# Fitting a small helical binder to a bacterial enzyme, one swap at a time

The target is 2-C-methyl-D-erythritol 2,4-cyclodiphosphate synthase from the Terrabacteria group, an enzyme of the bacterial pathway that makes isoprenoid building blocks. The chain used here may be one domain of it.

Target sequence: MLRVGSGLDVHAFALDVPLWLGGILIPHSHGLAGHSDGDVAVHALIDALLGAAGRGDIGEWFPSTDERWRRTRSTEMLRHVWSALKDDDWRLENVDLTIVAAEPRLAGYRQPMRLAIADALTCEIGQVSLKATTTDGMGAIGRAEGILAMATALLWRDDDQ

The binder is a 90-residue helical miniprotein.

Starting design: DIIELLKKFVKNLEKNYKDEDDLIKQFKLVFFADDSEPFKELRKKMKKEKDEKKKEAFKRFKKTMKKHPKDKKKLYEAFVEFLEEYEKLN

A model of the two together, with the target as the first chain:
Amino acid sequence: MLRVGSGLDVHAFALDVPLWLGGILIPHSHGLAGHSDGDVAVHALIDALLGAAGRGDIGEWFPSTDERWRRTRSTEMLRHVWSALKDDDWRLENVDLTIVAAEPRLAGYRQPMRLAIADALTCEIGQVSLKATTTDGMGAIGRAEGILAMATALLWRDDDQ
Amino acid sequence: DIIELLKKFVKNLEKNYKDEDDLIKQFKLVFFADDSEPFKELRKKMKKEKDEKKKEAFKRFKKTMKKHPKDKKKLYEAFVEFLEEYEKLN
Repeated sequence: MLRVGSGLDVHAFALDVPLWLGGILIPHSHGLAGHSDGDVAVHALIDALLGAAGRGDIGEWFPSTDERWRRTRSTEMLRHVWSALKDDDWRLENVDLTIVAAEPRLAGYRQPMRLAIADALTCEIGQVSLKATTTDGMGAIGRAEGILAMATALLWRDDDQ
Repeated sequence: DIIELLKKFVKNLEKNYKDEDDLIKQFKLVFFADDSEPFKELRKKMKKEKDEKKKEAFKRFKKTMKKHPKDKKKLYEAFVEFLEEYEKLN
């Protein structure tokens, strides 16, 4: 059976925090706030995978009250979730991500992000699509107050006995 | 300023990657990617640079890139050395 899931996450910029985005460390003046490394794209992807599998959301799996995940790289959280879904016989068809940011410029980071995500999912890079866009200066994202990310995941599993 | 961002980048790599091989893998993934934003921005800055000593430091770094394109550790060390030289010349 085929299952689709989606995720959407938004994190505010914070001073003196490294920018983790799409599974990579990006040279930038500030990063994203969060209980983990603040990687909004990986967080959205985790929600997409969990949604497709019907297994809840990132907050249920990684409660803010659990100190183990504080400042943890989000790709470790992603690997944890994906390992559990693979153990339940889920297989990945593809994922598609969109990052909405006024800064930094992200075009040159798309391929590194795809490689980092494909590595975490143990899949072919061709199964990972990633796009970046702006809001044309409109709204909170356009004022560079934070970064928004969306993800869609298509999973499949045999459902016949 | 791209130099300041790159200094922060190196500091954050060293803070977040305890295994040297993982650190260098992340450095190469980001800095030497095709159409890399940080390398492109650094080239733009160095094209406009008027300090001849800073330009020579960048030229030495680029020579290492050409001479040892597959030696990830040597490339990372040359990059860090360039940033240190650049700062000493301020």

Nothing here has been measured in a lab: the structures are modelled, and each gain or loss is a call based on how a structure prediction model scores the interface.

In its modelled pose, the starting design leans on the target with its first three helices. Along helix 1, the binder's Leu5, Leu6, Phe9, Asn12 and Leu13 run over the target's Ser29, His28, Pro27, Leu25 and Pro18, and Asn16 and Tyr17 reach Trp20, with Tyr17 also hydrogen-bonded to Arg73. In helix 2, Gln26 and Val30 meet Ile24, Val30 also meets Tyr109, and Leu29 sits against Pro112 and Leu115. Ala33, in the loop that follows, touches Pro112. Helix 3 adds Glu37 and Pro38 near Gly108, Tyr109 and Pro27. The surface they cover is largely greasy, with a few polar spots at its edges.

Each variant below is compared with the best design so far, the baseline.

## 1. L13W

What happens if Leu13, in the middle of helix 1 and resting on the target's Leu25, becomes a tryptophan?

The swap brings a large predicted loss, and the baseline stays as it is. The model no longer settles on a trustworthy placement for the binder, so no new contacts can be read. Tryptophan is much bulkier than leucine, and there may simply be no room for it here.

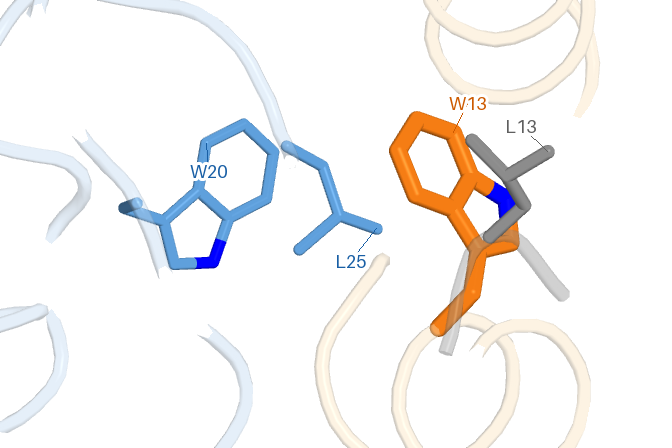
Close-up of L13W, with the old side chain in gray, the new one in orange and the target's Trp20 and Leu25 in blue. Only one of the repeated predictions is pictured each time, with dashes for its possible hydrogen bonds; only those that persist from model to model count as bonds in the text.

## 2. L5I

Near the start of helix 1, Leu5 lies against the target's His28 and Ser29. Does it matter if the same number of carbons is branched differently, as in isoleucine?

It does: this is a predicted gain, and L5I joins the baseline. Ile5 keeps both contacts and adds Pro27. Elsewhere, Val30 also reaches Pro27, while Glu37 gives up Gly108 and forms a salt bridge with Arg105. The likely reason is a better fit of a similar-sized greasy side chain against the proline.

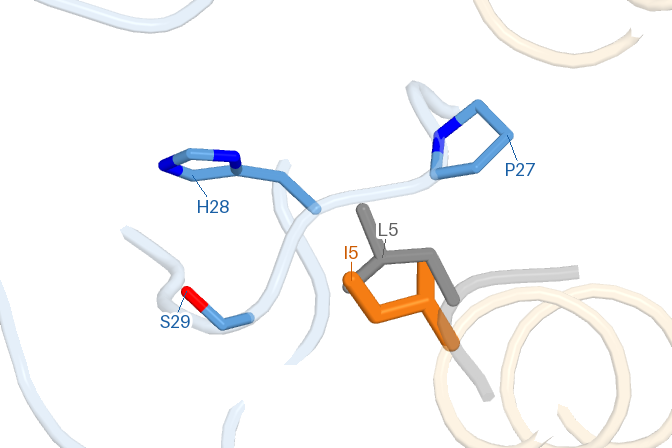
Close-up of L5I beside the target's Pro27, His28 and Ser29.

## 3. I5T, Q26I and V30F

Can three positions change together? Ile5 covers Pro27, His28 and Ser29; Gln26, in helix 2, only grazes Ile24; and Val30, one turn further along, touches Ile24, Pro27 and Tyr109. The variant makes them threonine, isoleucine and phenylalanine.

The predicted loss is large, and none of the swaps is kept. With no reliable pose, there are no new contacts to compare. Nor can the blame be divided among a smaller, more polar residue 5, a greasier residue 26 and a bulkier residue 30.

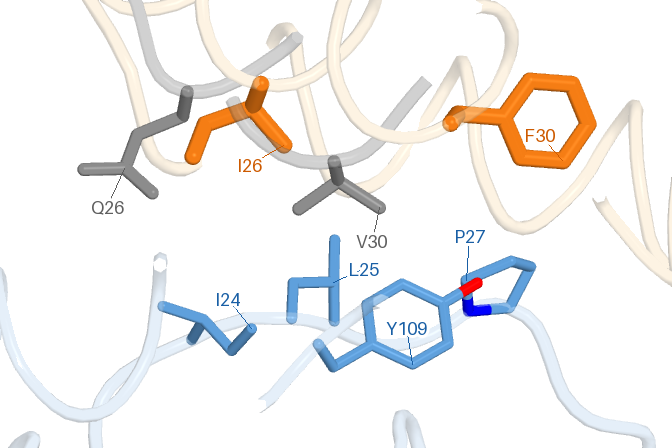
Close-up of V30F and Q26I near the target's Ile24, Leu25, Pro27 and Tyr109.

## 4. N16E

Asn16, at the end of helix 1, sits against Trp20, with the positively charged Arg73 close by. What does a negative charge do here?

By the model's reckoning, next to nothing; the variant ranks level with the baseline, which keeps Asn16. Glu16 still touches Trp20 and now forms a salt bridge with Arg73. Opposite charges attract, but both also give up some contact with water to pair, which may be why the new bond shows no net benefit.

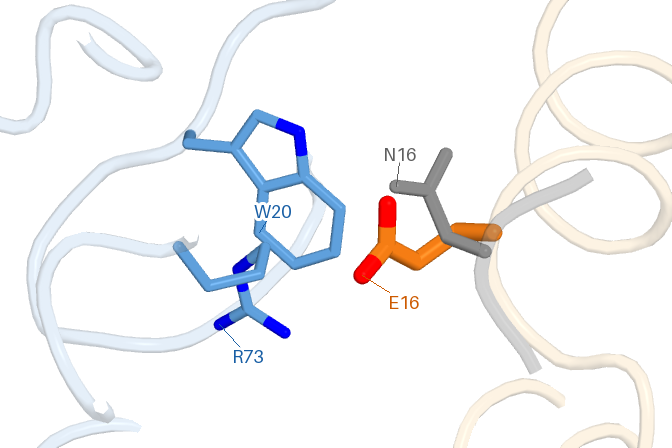
Close-up of N16E with the target's Trp20 and Arg73.

## 5. P38D

Pro38, in helix 3, is wedged against the target's Pro27 and Tyr109. Could an aspartate take its place?

The model expects a loss here, so Pro38 stays. Asp38 still touches Pro27, but its packing against Tyr109 is replaced by a hydrogen bond to that residue. A charged side chain is probably a poor substitute for a greasy one against a proline and an aromatic ring, even with the hydrogen bond.

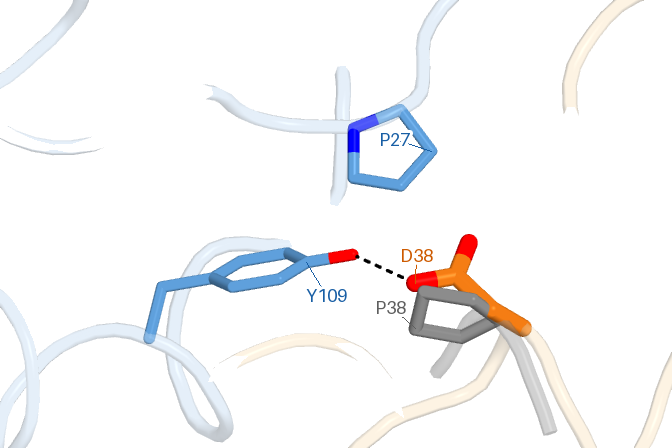
Close-up of P38D with the target's Pro27 and Tyr109.

## 6. E37Q

Next door, Glu37 holds Arg105 through a salt bridge. How much does its charge count, if glutamine keeps nearly the same shape without it?

Very little, it seems: no meaningful change is predicted, and the baseline keeps Glu37. Gln37 still lies against Arg105, but the salt bridge is gone. The remaining contact may be enough at this spot, with the charge adding little.

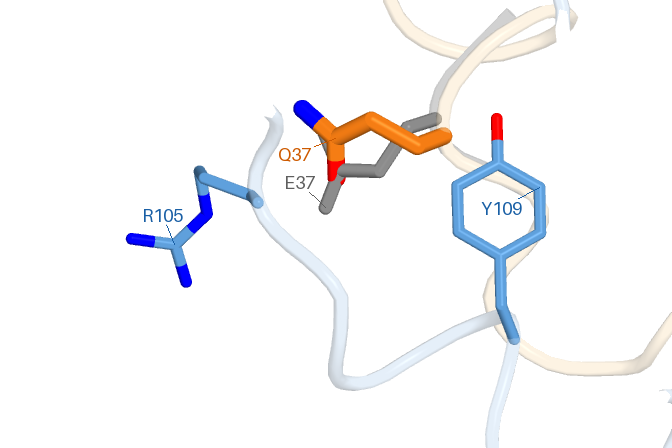
Close-up of E37Q with the target's Arg105 and Tyr109.

## 7. I5K, E37Y and P38M

What if both ends of the contact surface change at once? Ile5 covers Pro27, His28 and Ser29, Glu37 pairs with Arg105, and Pro38 touches Pro27 and Tyr109. They become lysine, tyrosine and methionine.

This variant takes a large predicted loss and is dropped. The model offers no dependable pose, so the new side chains can't be assigned contacts. Putting a charge at position 5, where the baseline has a greasy residue, is one plausible problem, but the three swaps can't be told apart.

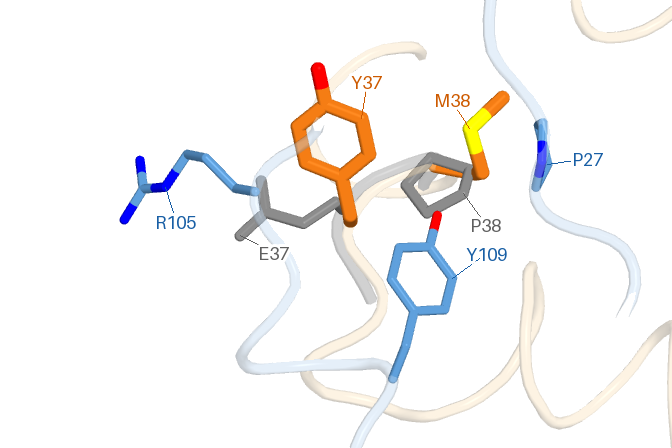
Close-up of E37Y and P38M, with the variant laid onto the earlier design's pose, near the target's Pro27, Arg105 and Tyr109.

## 8. P38M

And methionine at position 38 on its own, in place of the proline that touches Pro27 and Tyr109?

It is predicted to be worse than the baseline, which therefore keeps its proline. Met38 holds on to Pro27 but loses Tyr109. Methionine is greasy too, so greasiness alone doesn't seem to be enough; the compact shape of proline may suit this spot better than a long, flexible chain.

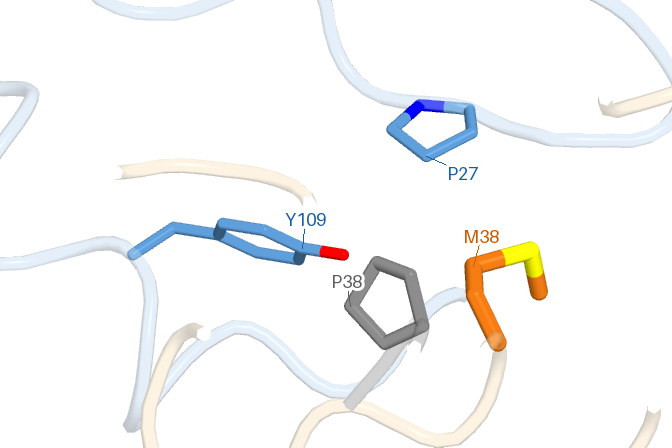
Close-up of P38M with the target's Pro27 and Tyr109.

## 9. I5V, F9N, N16Y and D35S

How does the binder take four swaps, three of them along helix 1? Ile5 touches Pro27, His28 and Ser29; Phe9 covers Leu25 and Pro27; Asn16 meets Trp20; and Asp35, in the loop before helix 3, makes only slight contact with Gly108. They become valine, asparagine, tyrosine and serine.

Taken together, they cost the design some predicted strength, and the baseline is unchanged. Val5 loses Ser29 and Asn9 loses Leu25, while Tyr16 gains Pro18 beside Trp20. Ser35 is no closer to Gly108 than before. Trading an aromatic ring for a small polar group at position 9 is a likely contributor, though the group doesn't prove it.

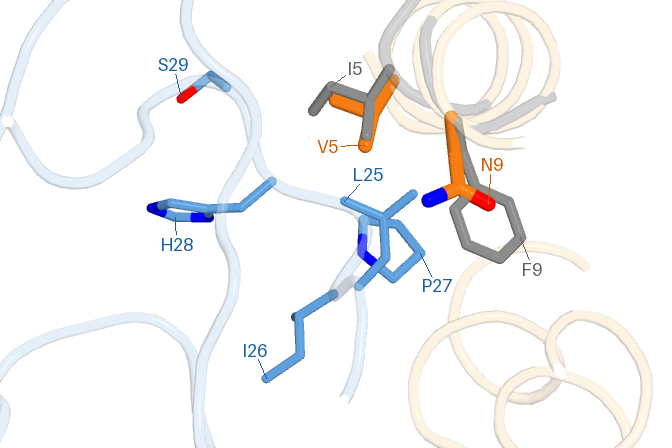
Close-up of I5V and F9N near the target's Leu25, Ile26, Pro27, His28 and Ser29.

## 10. F9W

Phe9 lies over Leu25 and Pro27 from the middle of helix 1. Would a larger aromatic side chain, tryptophan, suit the same place?

Yes, according to the model, which predicts a gain; Trp9 enters the baseline. It keeps both contacts and adds a hydrogen bond from its side chain to the backbone of Leu25, while nearby Asn12 lets go of Leu25. Tryptophan offers a broad greasy face plus one polar N–H group, which probably explains the benefit.

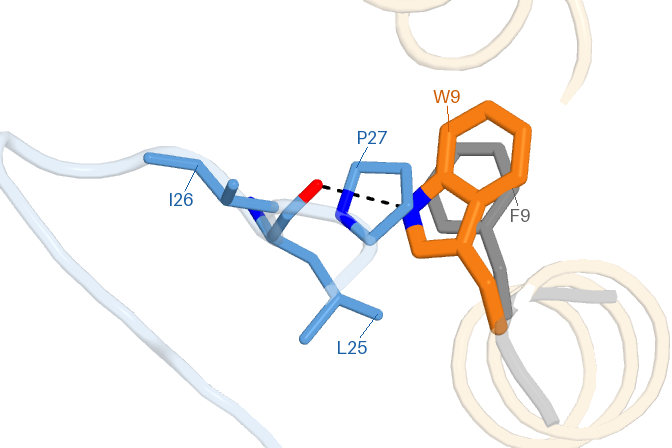
Close-up of F9W with the target's Leu25, Ile26 and Pro27.

## 11. N12Q, Y17F and Q26M

What do three swaps around Trp20 and its neighbors do? Asn12 touches Pro18, Tyr17 packs against Trp20 and Arg73 and hydrogen-bonds to the arginine, and Gln26 just brushes Ile24. They become glutamine, phenylalanine and methionine.

The trio earns a predicted gain and becomes part of the baseline. Gln12 still meets Pro18, and Phe17 keeps its packing without the hydrogen bond. Met26 now rests on Ile24 and Leu25, a sensible match of greasy with greasy. Elsewhere, Lys8 and Glu37 hydrogen-bond to the backbones of Ser29 and Gly108, Glu37 also packs against Gly108, and Val30 loses Pro27. Which swap matters most remains unknown.

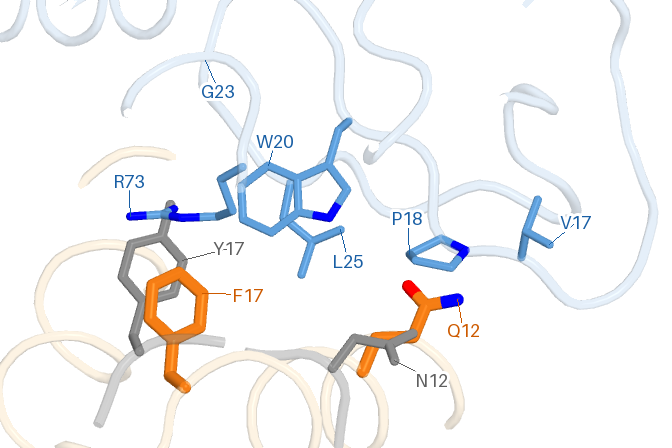
Close-up of Y17F and N12Q near the target's Val17, Pro18, Trp20, Gly23, Leu25 and Arg73.

## 12. P38A

Is a small, greasy alanine enough at position 38, where proline sits against Pro27 and Tyr109?

The model says not, predicting a loss, and the proline stays. Ala38 makes only faint contact with both target residues, although Val30 does regain Pro27. The smaller side chain most likely leaves too little surface to fill the spot.

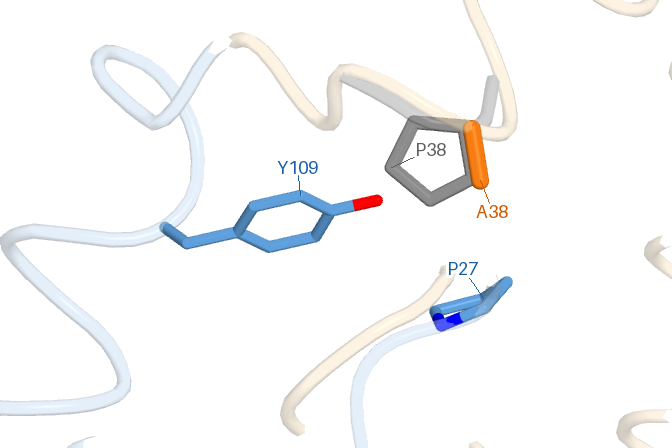
Close-up of P38A with the target's Pro27 and Tyr109.

## 13. I5T, F17N, V30W and S36M

Here four positions change. Ile5 touches Pro27 and His28, Phe17 packs against Trp20 and Arg73, Val30 meets Ile24 and Tyr109, and Ser36, in the loop, makes slight contact with Gly108. What do threonine, asparagine, tryptophan and methionine do instead?

Together they cause a steep predicted loss, so the baseline carries on without them. Thr5 keeps its contacts, but Asn17 loses Trp20 and Met36 touches nothing steadily. Trp30 trades Ile24 for Pro27 and a hydrogen bond to Tyr109. Asp34 gains hydrogen bonds to Gly108 and Gln111, while Glu37 loses Tyr109 and its bond to Gly108, and Pro38 loses Pro27. The bulk of Trp30 may have shifted this end of the binder, but that is a guess.

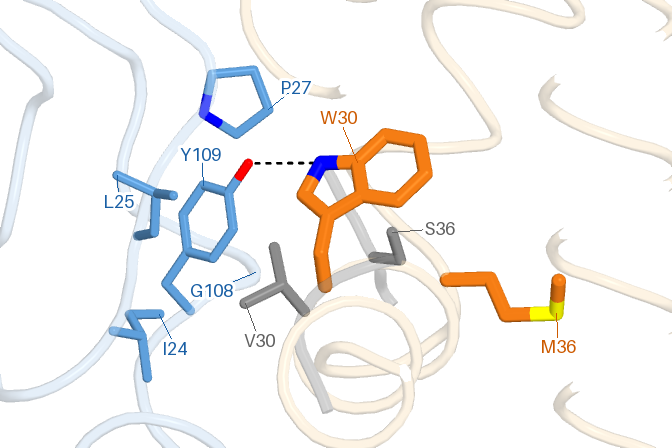
Close-up of V30W and S36M near the target's Ile24, Leu25, Pro27, Gly108 and Tyr109.

## 14. N16E, F32M, D34P and E77K

N16E returns, now with company. Asn16 touches Trp20, Asp34 in the loop only skims Gly108, and Phe32 and Glu77 have no steady contact with the target. What comes of glutamate, methionine, proline and lysine at these positions?

A predicted gain, and all four swaps are carried forward. Glu16 stays on Trp20, and its backbone hydrogen-bonds to Arg73. Pro34 still only skims Gly108, and Met32 and Lys77 remain clear of the target. These contacts don't explain the gain well, and no single swap can claim it.

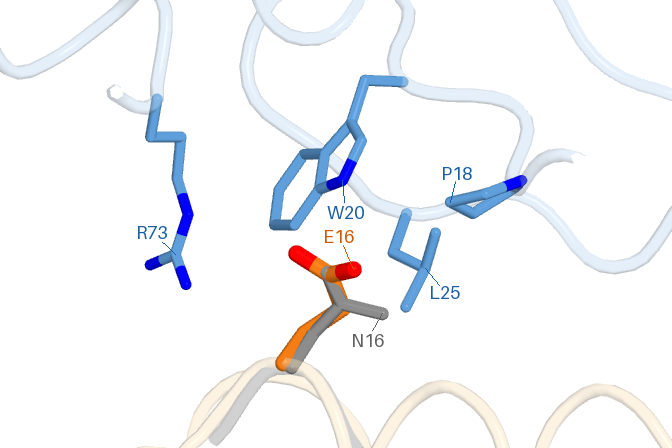
Close-up of N16E near the target's Pro18, Trp20, Leu25 and Arg73.

## 15. A33R, S36A, E37V and P38S

Can the stretch leading into helix 3 be rebuilt? Ala33 touches Pro112, Ser36 lightly meets Gly108, Glu37 packs against Arg105, Gly108 and Tyr109 and hydrogen-bonds to the backbone of Gly108, and Pro38 covers Pro27 and Tyr109. They become arginine, alanine, valine and serine.

The model marks this variant down heavily, and the baseline keeps all four residues. Arg33 stays on Pro112, but Ala36 loses its light touch. Val37 loses Arg105 and the hydrogen bond, as expected of a side chain with no polar group, and Ser38 loses Tyr109. The shares of the damage can't be separated.

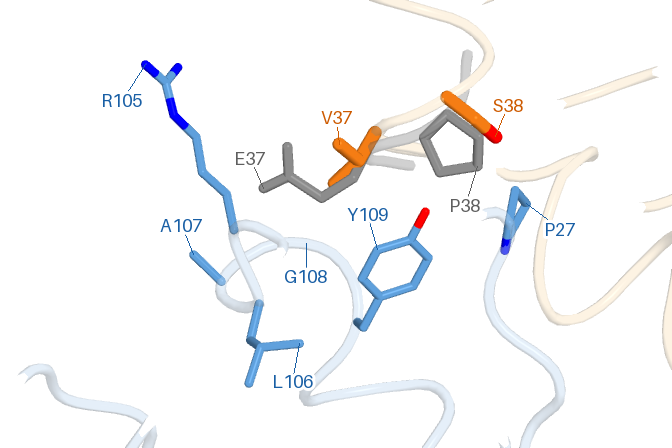
Close-up of E37V and P38S near the target's Pro27, Arg105, Leu106, Ala107, Gly108 and Tyr109.

## 16. F17Y, L29I, A33G and P38Q

What if Tyr17 comes back alongside three other swaps? Phe17 packs against Trp20 and Arg73, Leu29 against Ile24, Pro112 and Leu115, Ala33 against Pro112, and Pro38 against Pro27 and Tyr109. The last three become isoleucine, glycine and glutamine.

The result is another large predicted loss, and the baseline stands. Tyr17 regains its hydrogen bond to Arg73, but Ile29 keeps only Pro112, Gly33 touches nothing, and Gln38 swaps Tyr109 for a hydrogen bond to the backbone of Pro27. Met26 also loses Trp20, and Glu37 loses Gly108. Less greasy contact overall is the likely cause, with no one swap singled out.

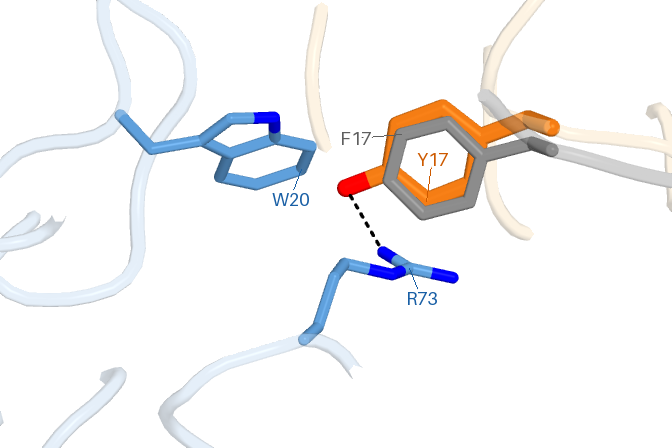
Close-up of F17Y with the target's Trp20 and Arg73.

## The design that comes out on top

The best design is the one from variant 14. It carries L5I, F9W, N12Q, N16E, Y17F, Q26M, F32M, D34P and E77K, and shows a large predicted gain over the start, with a confidently modelled interface.

Final design: DIIEILKKWVKQLEKEFKDEDDLIKMFKLVFMAPDSEPFKELRKKMKKEKDEKKKEAFKRFKKTMKKHPKDKKKLYKAFVEFLEEYEKLN

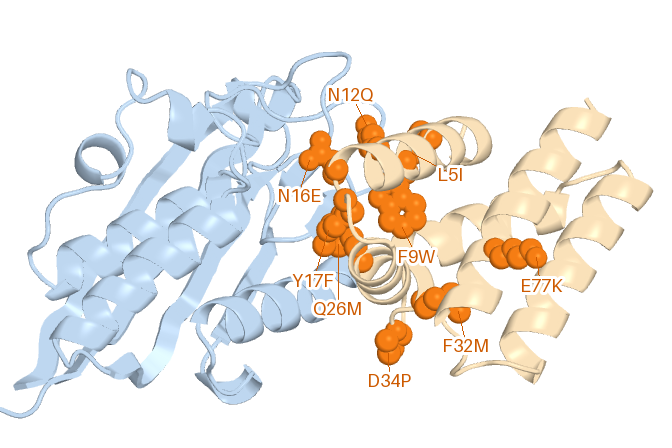
The whole final complex, with the target in pale blue, the binder in pale orange and the side chains that differ from the start as orange spheres.

## What this target wants from a binder

The predictions favor a greasy strip along helix 1, set against the target's Leu25, Pro27 and His28. Position 9 wants a large aromatic side chain, and tryptophan beats phenylalanine there on its own. Position 13 wants leucine, not tryptophan. Position 5 prefers isoleucine to leucine; valine, threonine and lysine appear there only in losing groups.

Position 38 gives the most consistent lesson. Proline outdoes aspartate, methionine and alanine in single swaps, and each of them weakens or loses the packing against Tyr109. Serine and glutamine lose it too, though only in groups.

Other lessons are softer. Phenylalanine at 17 and methionine at 26 arrived in a winning group, in keeping with greasy contact near Trp20, Ile24 and Leu25. Valine at 30, leucine at 29 and alanine at 33 look worth keeping, but their replacements were only tried in company. Polar residues suit the edges: position 16 accepts asparagine or glutamate about equally when tested alone, and 37 does the same with glutamate or glutamine.

What the predictions warn against is extra bulk at position 13 and giving up the proline at 38. They also suggest caution about trading greasy contacts for a new hydrogen bond or charge: at position 38, aspartate gained a hydrogen bond and still lost ground.